Side chain replacements in a nanobody against a Puccinia DUF4219 protein

The target is a DUF4219 domain-containing protein from Puccinia: MLKTALETIPQLKEENYSIWRDKITALLKLRGVLRALENVSVHLGEMIDAELLMVILLKMDSVTHNNVVMAKNRDSVQKLWISIKEQFASSQSSNRARISNEFL

The starting nanobody, numbered sequentially rather than by an antibody scheme: EVQLVESGGGVVQPGGSLRLSCAASGFTFEETYMEWVRQAPGKGPEWVSSILHDGSYTLYADSVKGRFTISRDNSKNTLYLQMNSLRPEDTALYYCARGNLEDVLLGRRDLDYSSQGTLVTVSS

The predicted pose of the binder on its target:
């Protein structure tokens, strides 16, 4: 049951962020860690932080991993989560989807 | 029949170095993230380091950051921990563990692996 639910989570891409986010947050809410993930003032402890990082990274293809993971966020699932939201929630940026500036 | 066999422990003076190995069998090692955990006498288990399945991502406890290096060789099904600048507080039984995504999401810390670990003693 849980293993099947985990398998339905897609690898994160720009075009599937909403679905990916909804499925990931549902599981993190079930684990009881979603609000802590969204509030950086809450301490997670090193083990839980590392475990949640591994969960998120396992649902990310190598291209997305290379574009999202940076030195500033690689040690903190809370910082990585924010970076993902900033990059993919602002997908209306015209420069992300095309090279040309006349694209509409 | 999952097997994890640690080796490379021993007695070393403060400031010394050791390299631990963990030989893995009975599962698809190259698809599994791996961890090192240690347990000092009279204390509970302490997470040390984790490494993603392809070696592209590593994490360290603050107590060992900058001194320890986790690595893996998927062609040999082997996990490593290079320990430099060892301190008396690093004295512990060290064991490797395979990651389990389902256990993480259920919040379980079940020790469902069978390993004896390798003892590291740092003393002058």
């Amino acid at each position: 049951m849980l293993k099947t639910a985990l398998e339905t989570i897609p690898q994160l891409k720009e075009e599937n962020y909403s679905i990916w986010r909804d499925k990931i947050t549902a599981l993190l809410k079930l684990r009881g860690v979603l609000r802590a993930l969204e509030n950086v003032s809450v301490h997670l402890g090193e083990m839980i932080d590392a475990e949640l990082l591994m969960v998120i990274l396992l649902k990310m293809d190598s291209v997305t991993h290379n574009n999202v993971v940076m030195a500033k966020n690689r040690d903190s699932v809370q910082k990585l989560w924010i970076s993902i939201k900033e990059q993919f929630a602002s997908s209306q940026s015209s420069n992300r989807a095309r090279i040309s500036n006349e694209f509409l | 029949e999952v097997q994890l066999v640690e080796s490379g422990g021993g007695v070393v003076q403060p400031g010394g170095s050791l390299r631990l190995s963990c030989a893995a069998s009975g599962f698809t090692f190259e698809e599994t993230y791996m961890e090192w955990v240690r347990q000092a006498p009279g204390k509970g288990p302490e997470w040390v380091s984790s490494i993603l399945h392809d070696g592209s991502y590593t994490l360290y406890a603050d107590s060992v950051k900058g001194r320890f290096t986790i690595s893996r060789d998927n062609s040999k099904n082997t996990l490593y921990l290079q320990m430099n600048s060892l301190r008396p507080e690093d004295t512990a039984l060290y064991y490797c563990a395979r990651g389990n995504l389902e256990d993480v999401l259920l919040g379980r810390r079940d020790l469902d692996y069978s390993s004896q670990g390798t003892l590291v003693t740092v003393s002058s």

Every structure and binding outcome here was computed, and nothing was measured.

The first design combined Y57K and E102R, and my guess from the predictions is that they weakened binding relative to the starting nanobody, the initial reference. Both added positive charge, but neither nanobody was placed reliably on the target, so no contacts explained the drop.

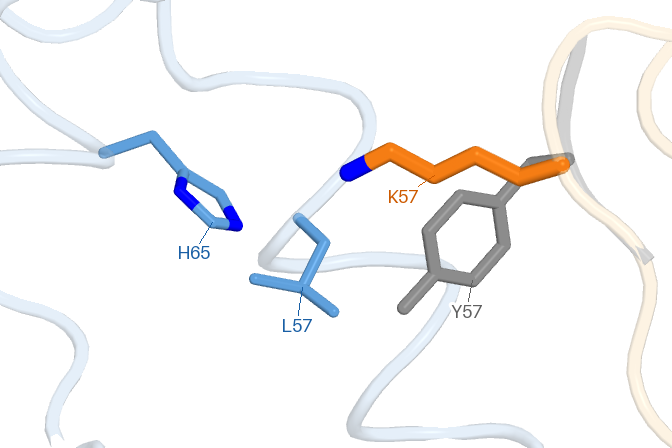
Y57K near target Leu57 and His65, with the old binder overlaid on the new pose (old side chain gray, new orange, target residues blue). Each close-up shows one of several predicted models, with close polar atoms joined by dashes; only those that persist from model to model count as bonds in the text.

The binder bearing Y57L and T58S was predicted to engage the target about as tightly as the reference. Both side chains became smaller, and the binding mode remained uncertain.

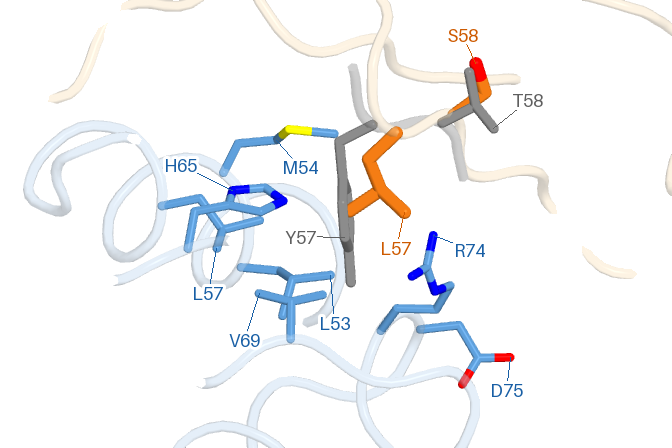
Y57L and T58S near target Met54, Leu57 and Arg74.

In terms of predicted binding, Y57F with L111F made the binder far superior to the reference, and both were carried forward. A credible pose emerged, with binder Phe57 against target Met54, Leu57, His65, Val69 and Arg74, while binder Phe111 found no consistent partner. A ring without a hydroxyl plausibly suited this largely nonpolar patch, although the two replacements were not separated.

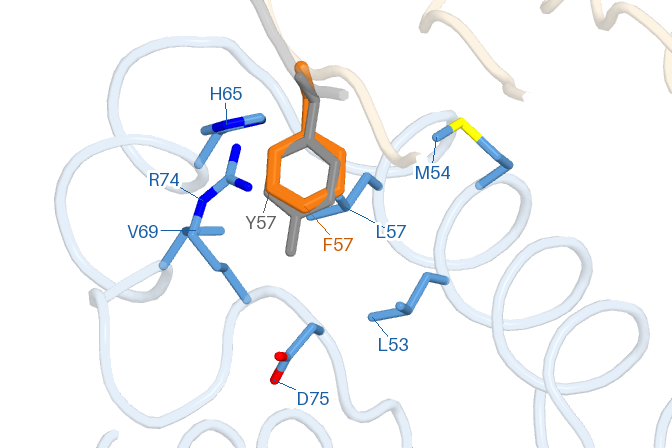
Y57F among target Met54, Leu57, His65, Val69 and Arg74.

Next came D103N and L106P: a better predicted binder than the reference, so both were kept. Binder Asn103 grazed target Met47, where aspartate had made no lasting contact. Binder Pro106 brushed target Arg31, as leucine had, and also Gly32, while binder Leu105 lost target Val33. These small shifts did not explain the gain. Removing a negative charge or stiffening the loop may have helped.

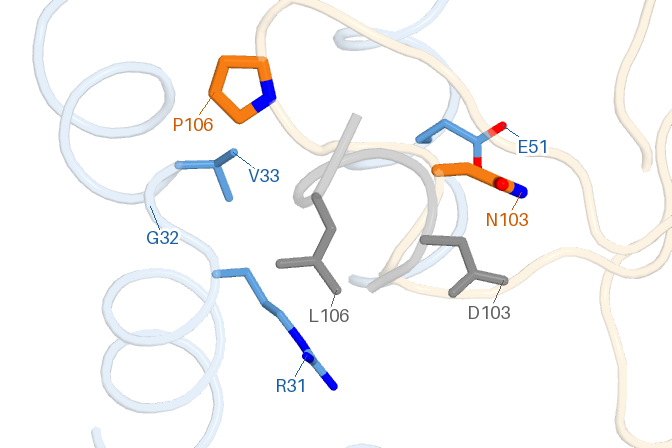
D103N and L106P near target Arg31, Gly32 and Glu51, with the old binder overlaid on the new pose.

The H53N variant's computed affinity increased, and it became the reference. Both histidine and asparagine rested against target Leu58, so the contacts gave no clear reason. Perhaps the smaller amide fitted more comfortably.

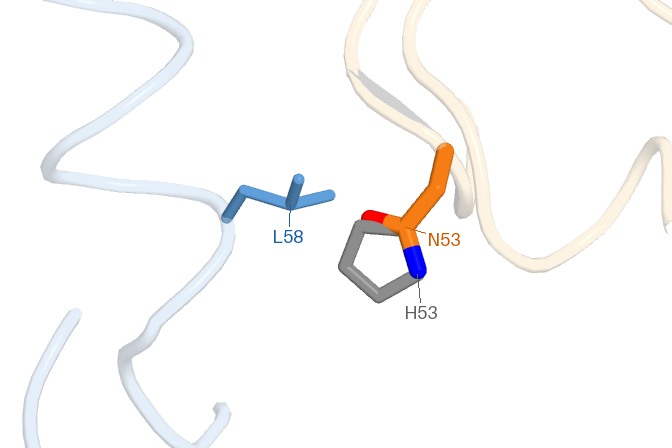
H53N beside target Leu58.

My guess from the modelling is that S50W greatly weakened binding. Binder Ser50 had sat against target Met54, and with tryptophan the complex could no longer be placed with confidence. There was probably too little room for an indole ring.

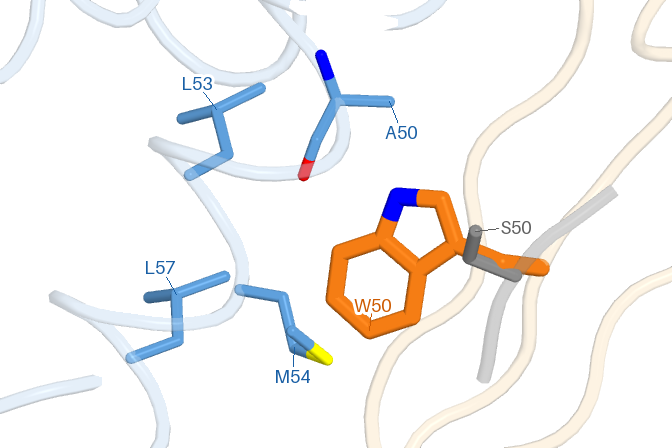
S50W near target Ala50, Leu53, Met54 and Leu57.

The binder bearing L52N and N103I was predicted to engage the target far less tightly than the reference. Binder Leu52 had covered target Met54, Leu57 and Leu58, and binder Asn103 lay against target Glu51 in the current reference. The variant had no dependable pose. An amide facing nonpolar residues and a hydrocarbon facing a carboxylate were both plausible mismatches.

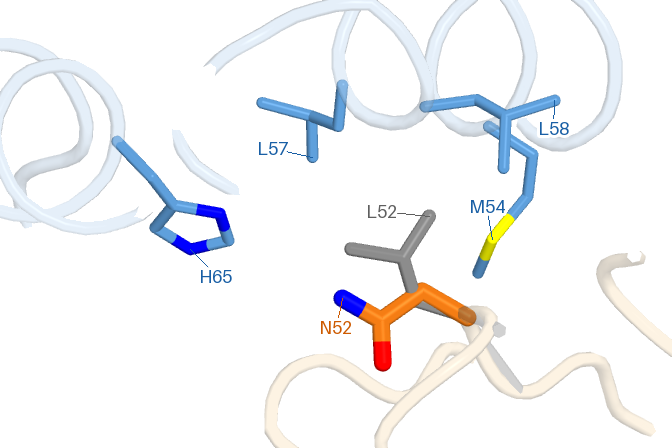
L52N near target Met54, Leu57 and Leu58, with the variant overlaid on the earlier pose.

For modelled binding, Y33R made the binder far inferior to the reference. Binder Tyr33 had hydrogen bonded to target Glu51 while leaning on Met54 and Val55. Arginine might seem a natural partner for glutamate, yet no convincing pose remained, suggesting that a flexible cation could not stand in for the ring and its hydroxyl.

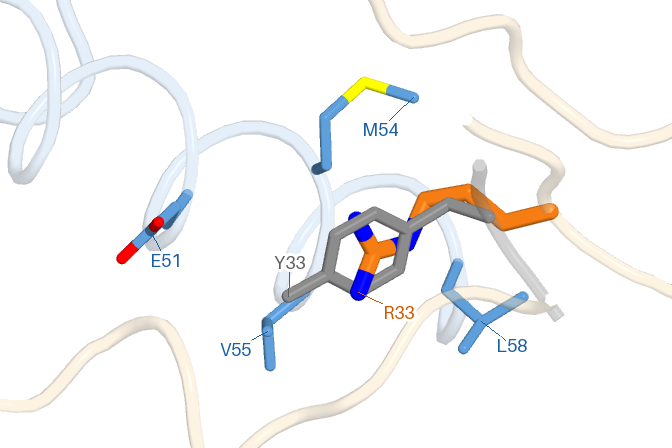
Y33R near target Glu51, Met54 and Val55.

N53Y and F57Y in the binder: likely a much poorer binder than the reference, by prediction. Binder Asn53 had touched target Leu58, and binder Phe57 had met target Met54, Leu57, His65 and Arg74. With two tyrosines the placement became uncertain. Extra bulk at 53, the restored hydroxyl at 57, or both could have been responsible.

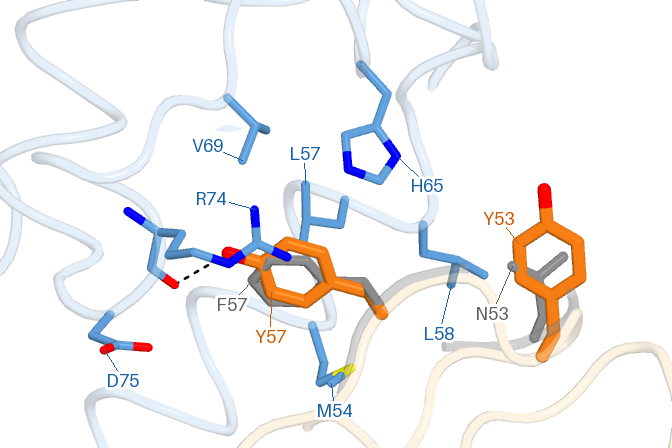
N53Y and F57Y near target Leu57, Leu58, His65 and Arg74.

With Y33F and F57Y, predicted affinity decreased. Binder Phe33 still touched target Glu51, Met54 and Val55 but could not form the hydrogen bond. Binder Tyr57 lost target Met54 while gaining Val69 and a hydrogen bond to the Arg74 backbone. The new contacts apparently did not repay the losses.

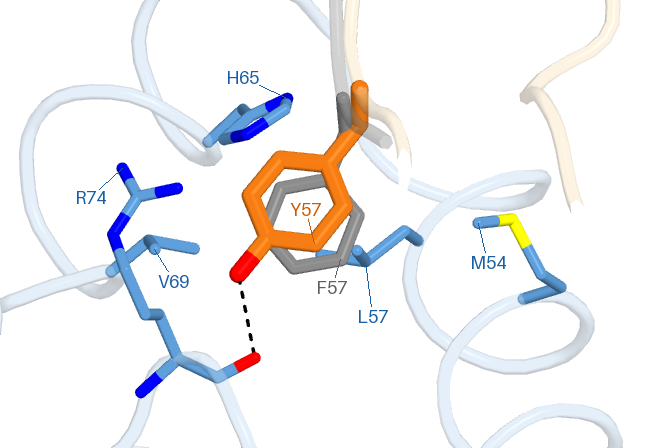
F57Y among target Met54, Leu57, His65, Val69 and Arg74.

My reading of the prediction is that T58W with L105D left binding about unchanged, and the reference stayed. Binder position 58 traded a backbone hydrogen bond to target Arg74 for glancing contact with Met54 and Arg74. Binder Asp105 gave up leucine's contact with target Arg31. Either these contacts mattered little or the effects offset each other.

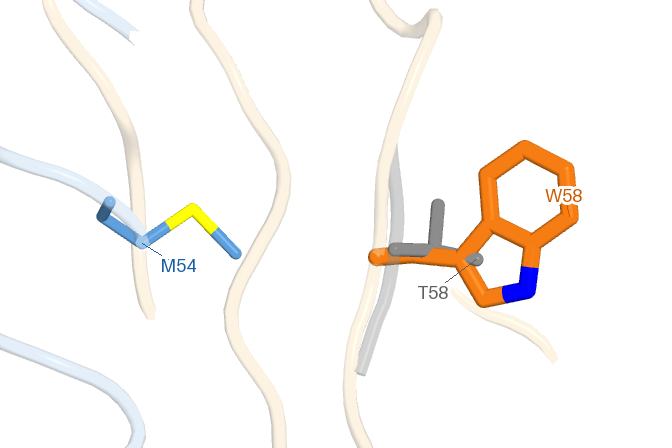
T58W beside target Met54.

The binder bearing V104Y was expected to engage the target less tightly than the reference. Binder Val104 had nestled among target Val33, Ile48 and Glu51, whereas tyrosine kept only Val33. Binder Leu101 also lost target Leu28, and binder Asn103 lost target Glu51. The ring was probably too large for the space valine filled.

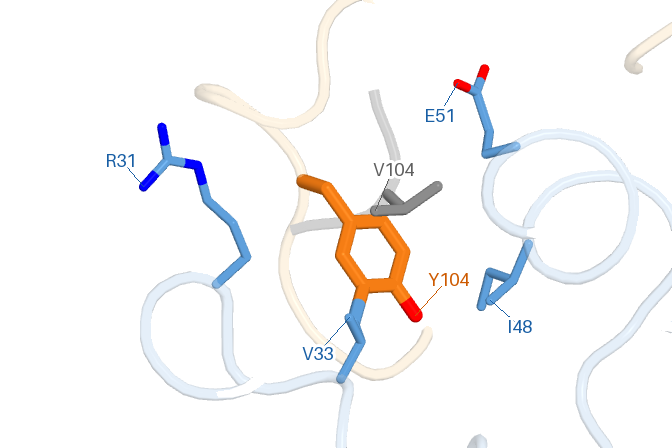
V104Y near target Val33, Ile48 and Glu51.

In terms of computed binding, F57Y with R108L made the binder far inferior to the reference. Binder Tyr57 again exchanged target Met54 for Val69 and the Arg74 backbone hydrogen bond. Binder Leu108 only skimmed target Met47, where arginine had no stable contact. Another loss involving tyrosine pointed toward a preference for phenylalanine, though removing the arginine may also have hurt.

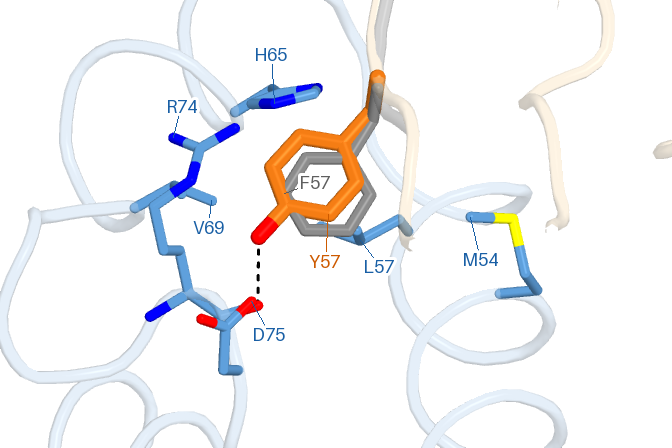
F57Y near target Met54, His65, Val69 and Arg74.

P106D in the binder: predicted to be on par with the reference, and not adopted. Proline had no persistent contact in the reference, while aspartate made a hydrogen bond from backbone to backbone with target Arg31. Binder Phe111 gained target Met47, but binder Leu101 and Asn103 lost target Leu28 and Glu51, respectively. V104Y shared those two losses, so they alone may not have explained its decline.

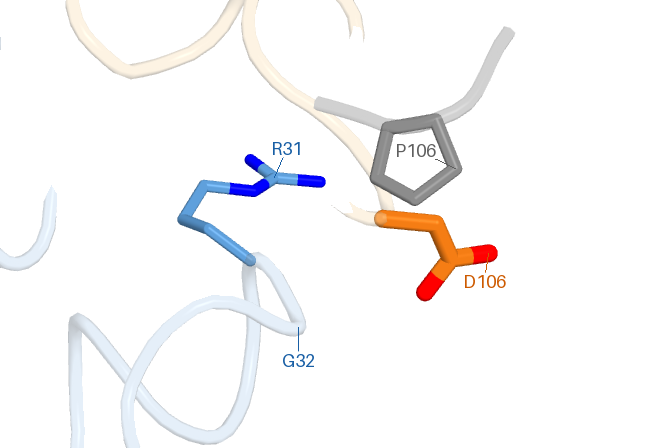
P106D beside target Arg31 and Gly32.

The modelled affinity of the design with Y33F and S50M fell sharply. Binder Phe33 kept target Met54 and Val55 but lost Glu51 entirely. Binder Met50 reached target Ala50 and Glu51 as well as serine's partner Met54, while binder Leu101 lost target Leu28. The longer side chain may have crowded the site, compounding the missing hydrogen bond.

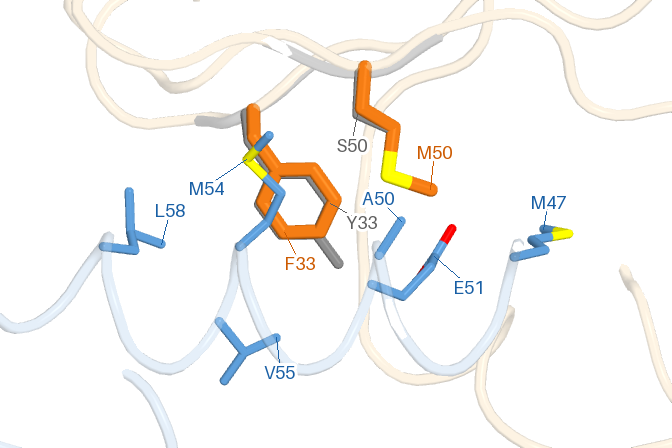
Y33F and S50M near target Ala50, Glu51, Met54 and Val55.

My guess from the computed result is that L52V with F57V weakened binding severely. The original side chains had together covered target Met54, Leu57, Leu58, His65 and Arg74, and the variant had no trustworthy pose. Two short valines probably could not span that surface, despite being hydrophobic.

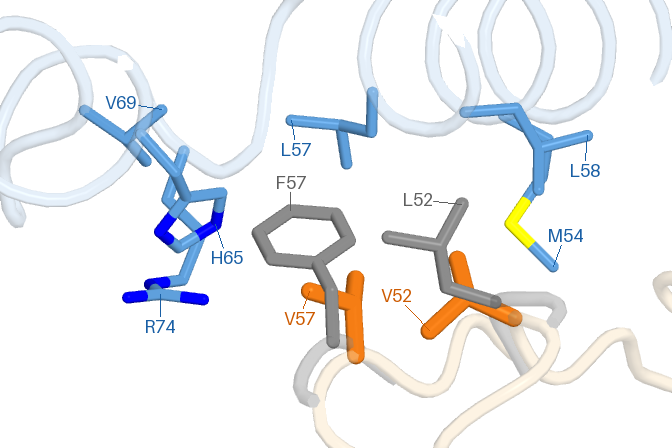
L52V and F57V near target Met54, Leu57, Leu58 and His65.

The binder bearing N53R and L101D was predicted to hold the target far less tightly than the reference. Binder Asn53 had met target Leu58, and binder Leu101 had lain against target Leu27, Leu28 and Arg31. No reliable pose survived. Each replacement put a charge where leucines had been the neighbors, which could make shedding water costly.

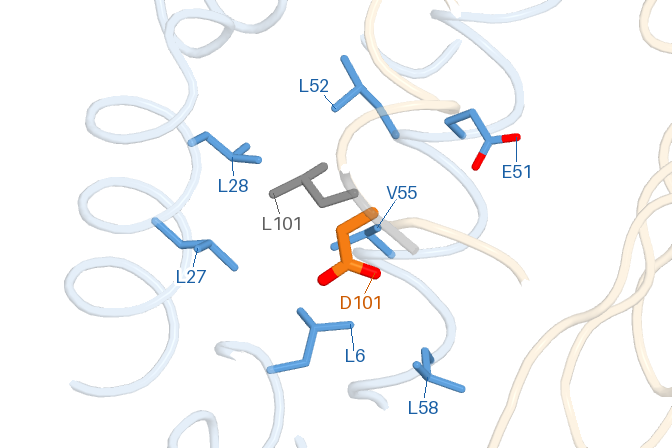
L101D near target Leu27, Leu28 and Glu51, with the variant overlaid on the earlier pose.

As for expected binding, V104I made the binder inferior to the reference. Isoleucine kept target Val33, Ile48 and Glu51 and added target Leu52, while binder Asn103 lost target Glu51. Together with V104Y, this suggested a snug site where even one extra carbon was unwelcome.

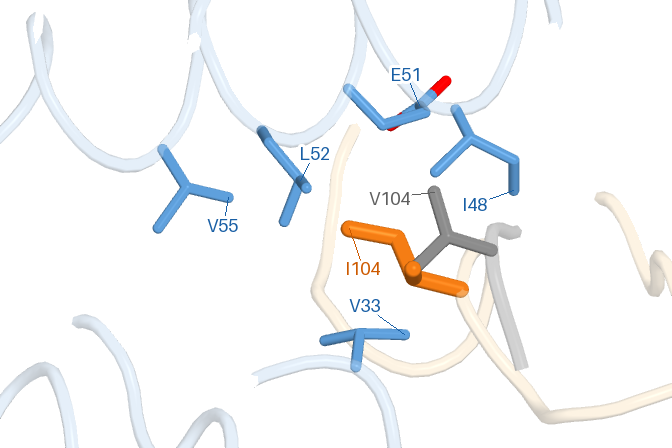
V104I among target Val33, Ile48, Glu51 and Leu52.

N53Y and L101Y in the binder: a far poorer predicted binder than the reference. The old side chains had touched target Leu58 and target Leu27, Leu28 and Arg31, respectively, but the variant could not be positioned with any certainty. Either ring may have been too bulky.

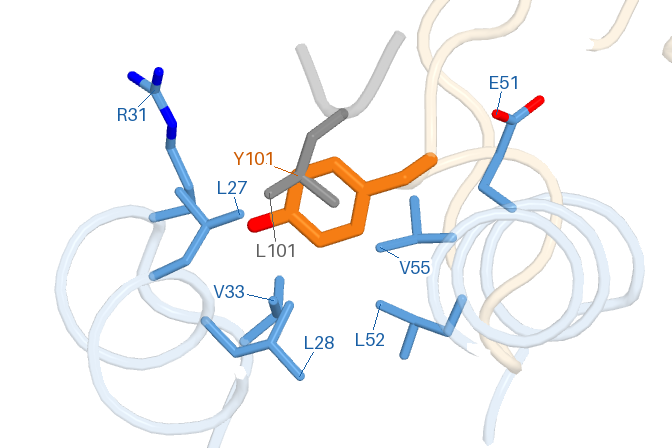
L101Y near target Leu27, Leu28 and Arg31, with the variant overlaid on the earlier pose.

The best design overall carried H53N, Y57F, D103N, L106P and L111F. It was predicted to bind far better than the start, with moderate confidence in its interface.

Its sequence: EVQLVESGGGVVQPGGSLRLSCAASGFTFEETYMEWVRQAPGKGPEWVSSILNDGSFTLYADSVKGRFTISRDNSKNTLYLQMNSLRPEDTALYYCARGNLENVLPGRRDFDYSSQGTLVTVSS

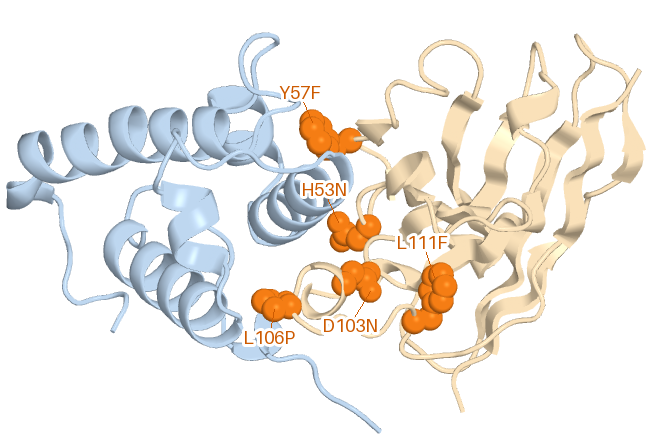
The whole final complex, with the target pale blue, the binder pale orange and side chains that differ from the start as orange spheres.

The predictions favor a binder that covers the helical target patch around Met54, Leu57 and Leu58 with well-fitted nonpolar side chains. Binder Leu52 and Phe57 filled that role, with binder Trp47 and Leu59 extending the cover toward target Met47, Ala50 and Leu53. They also favor binder Tyr33, which offers both a ring and a hydrogen bond to target Glu51, along with a small serine at binder position 50 and a compact asparagine at 53.

In the binder's long loop, the preferred residues are Leu101, against target Leu27 and Leu28, and Val104, between target Val33 and Ile48. Binder Glu102 formed a salt bridge with target Arg31, though its value was never tested alone. Binder positions 58, 105 and 106 looked more forgiving.

The predictions argue against extra bulk at binder positions 50 and 104 and against arginine at 33. On the less direct evidence of paired replacements, they also disfavor removing the hydroxyl at 33, adding one at 57, shortening 52 and 57, making 52 polar, and putting charges or large rings at 53 and 101.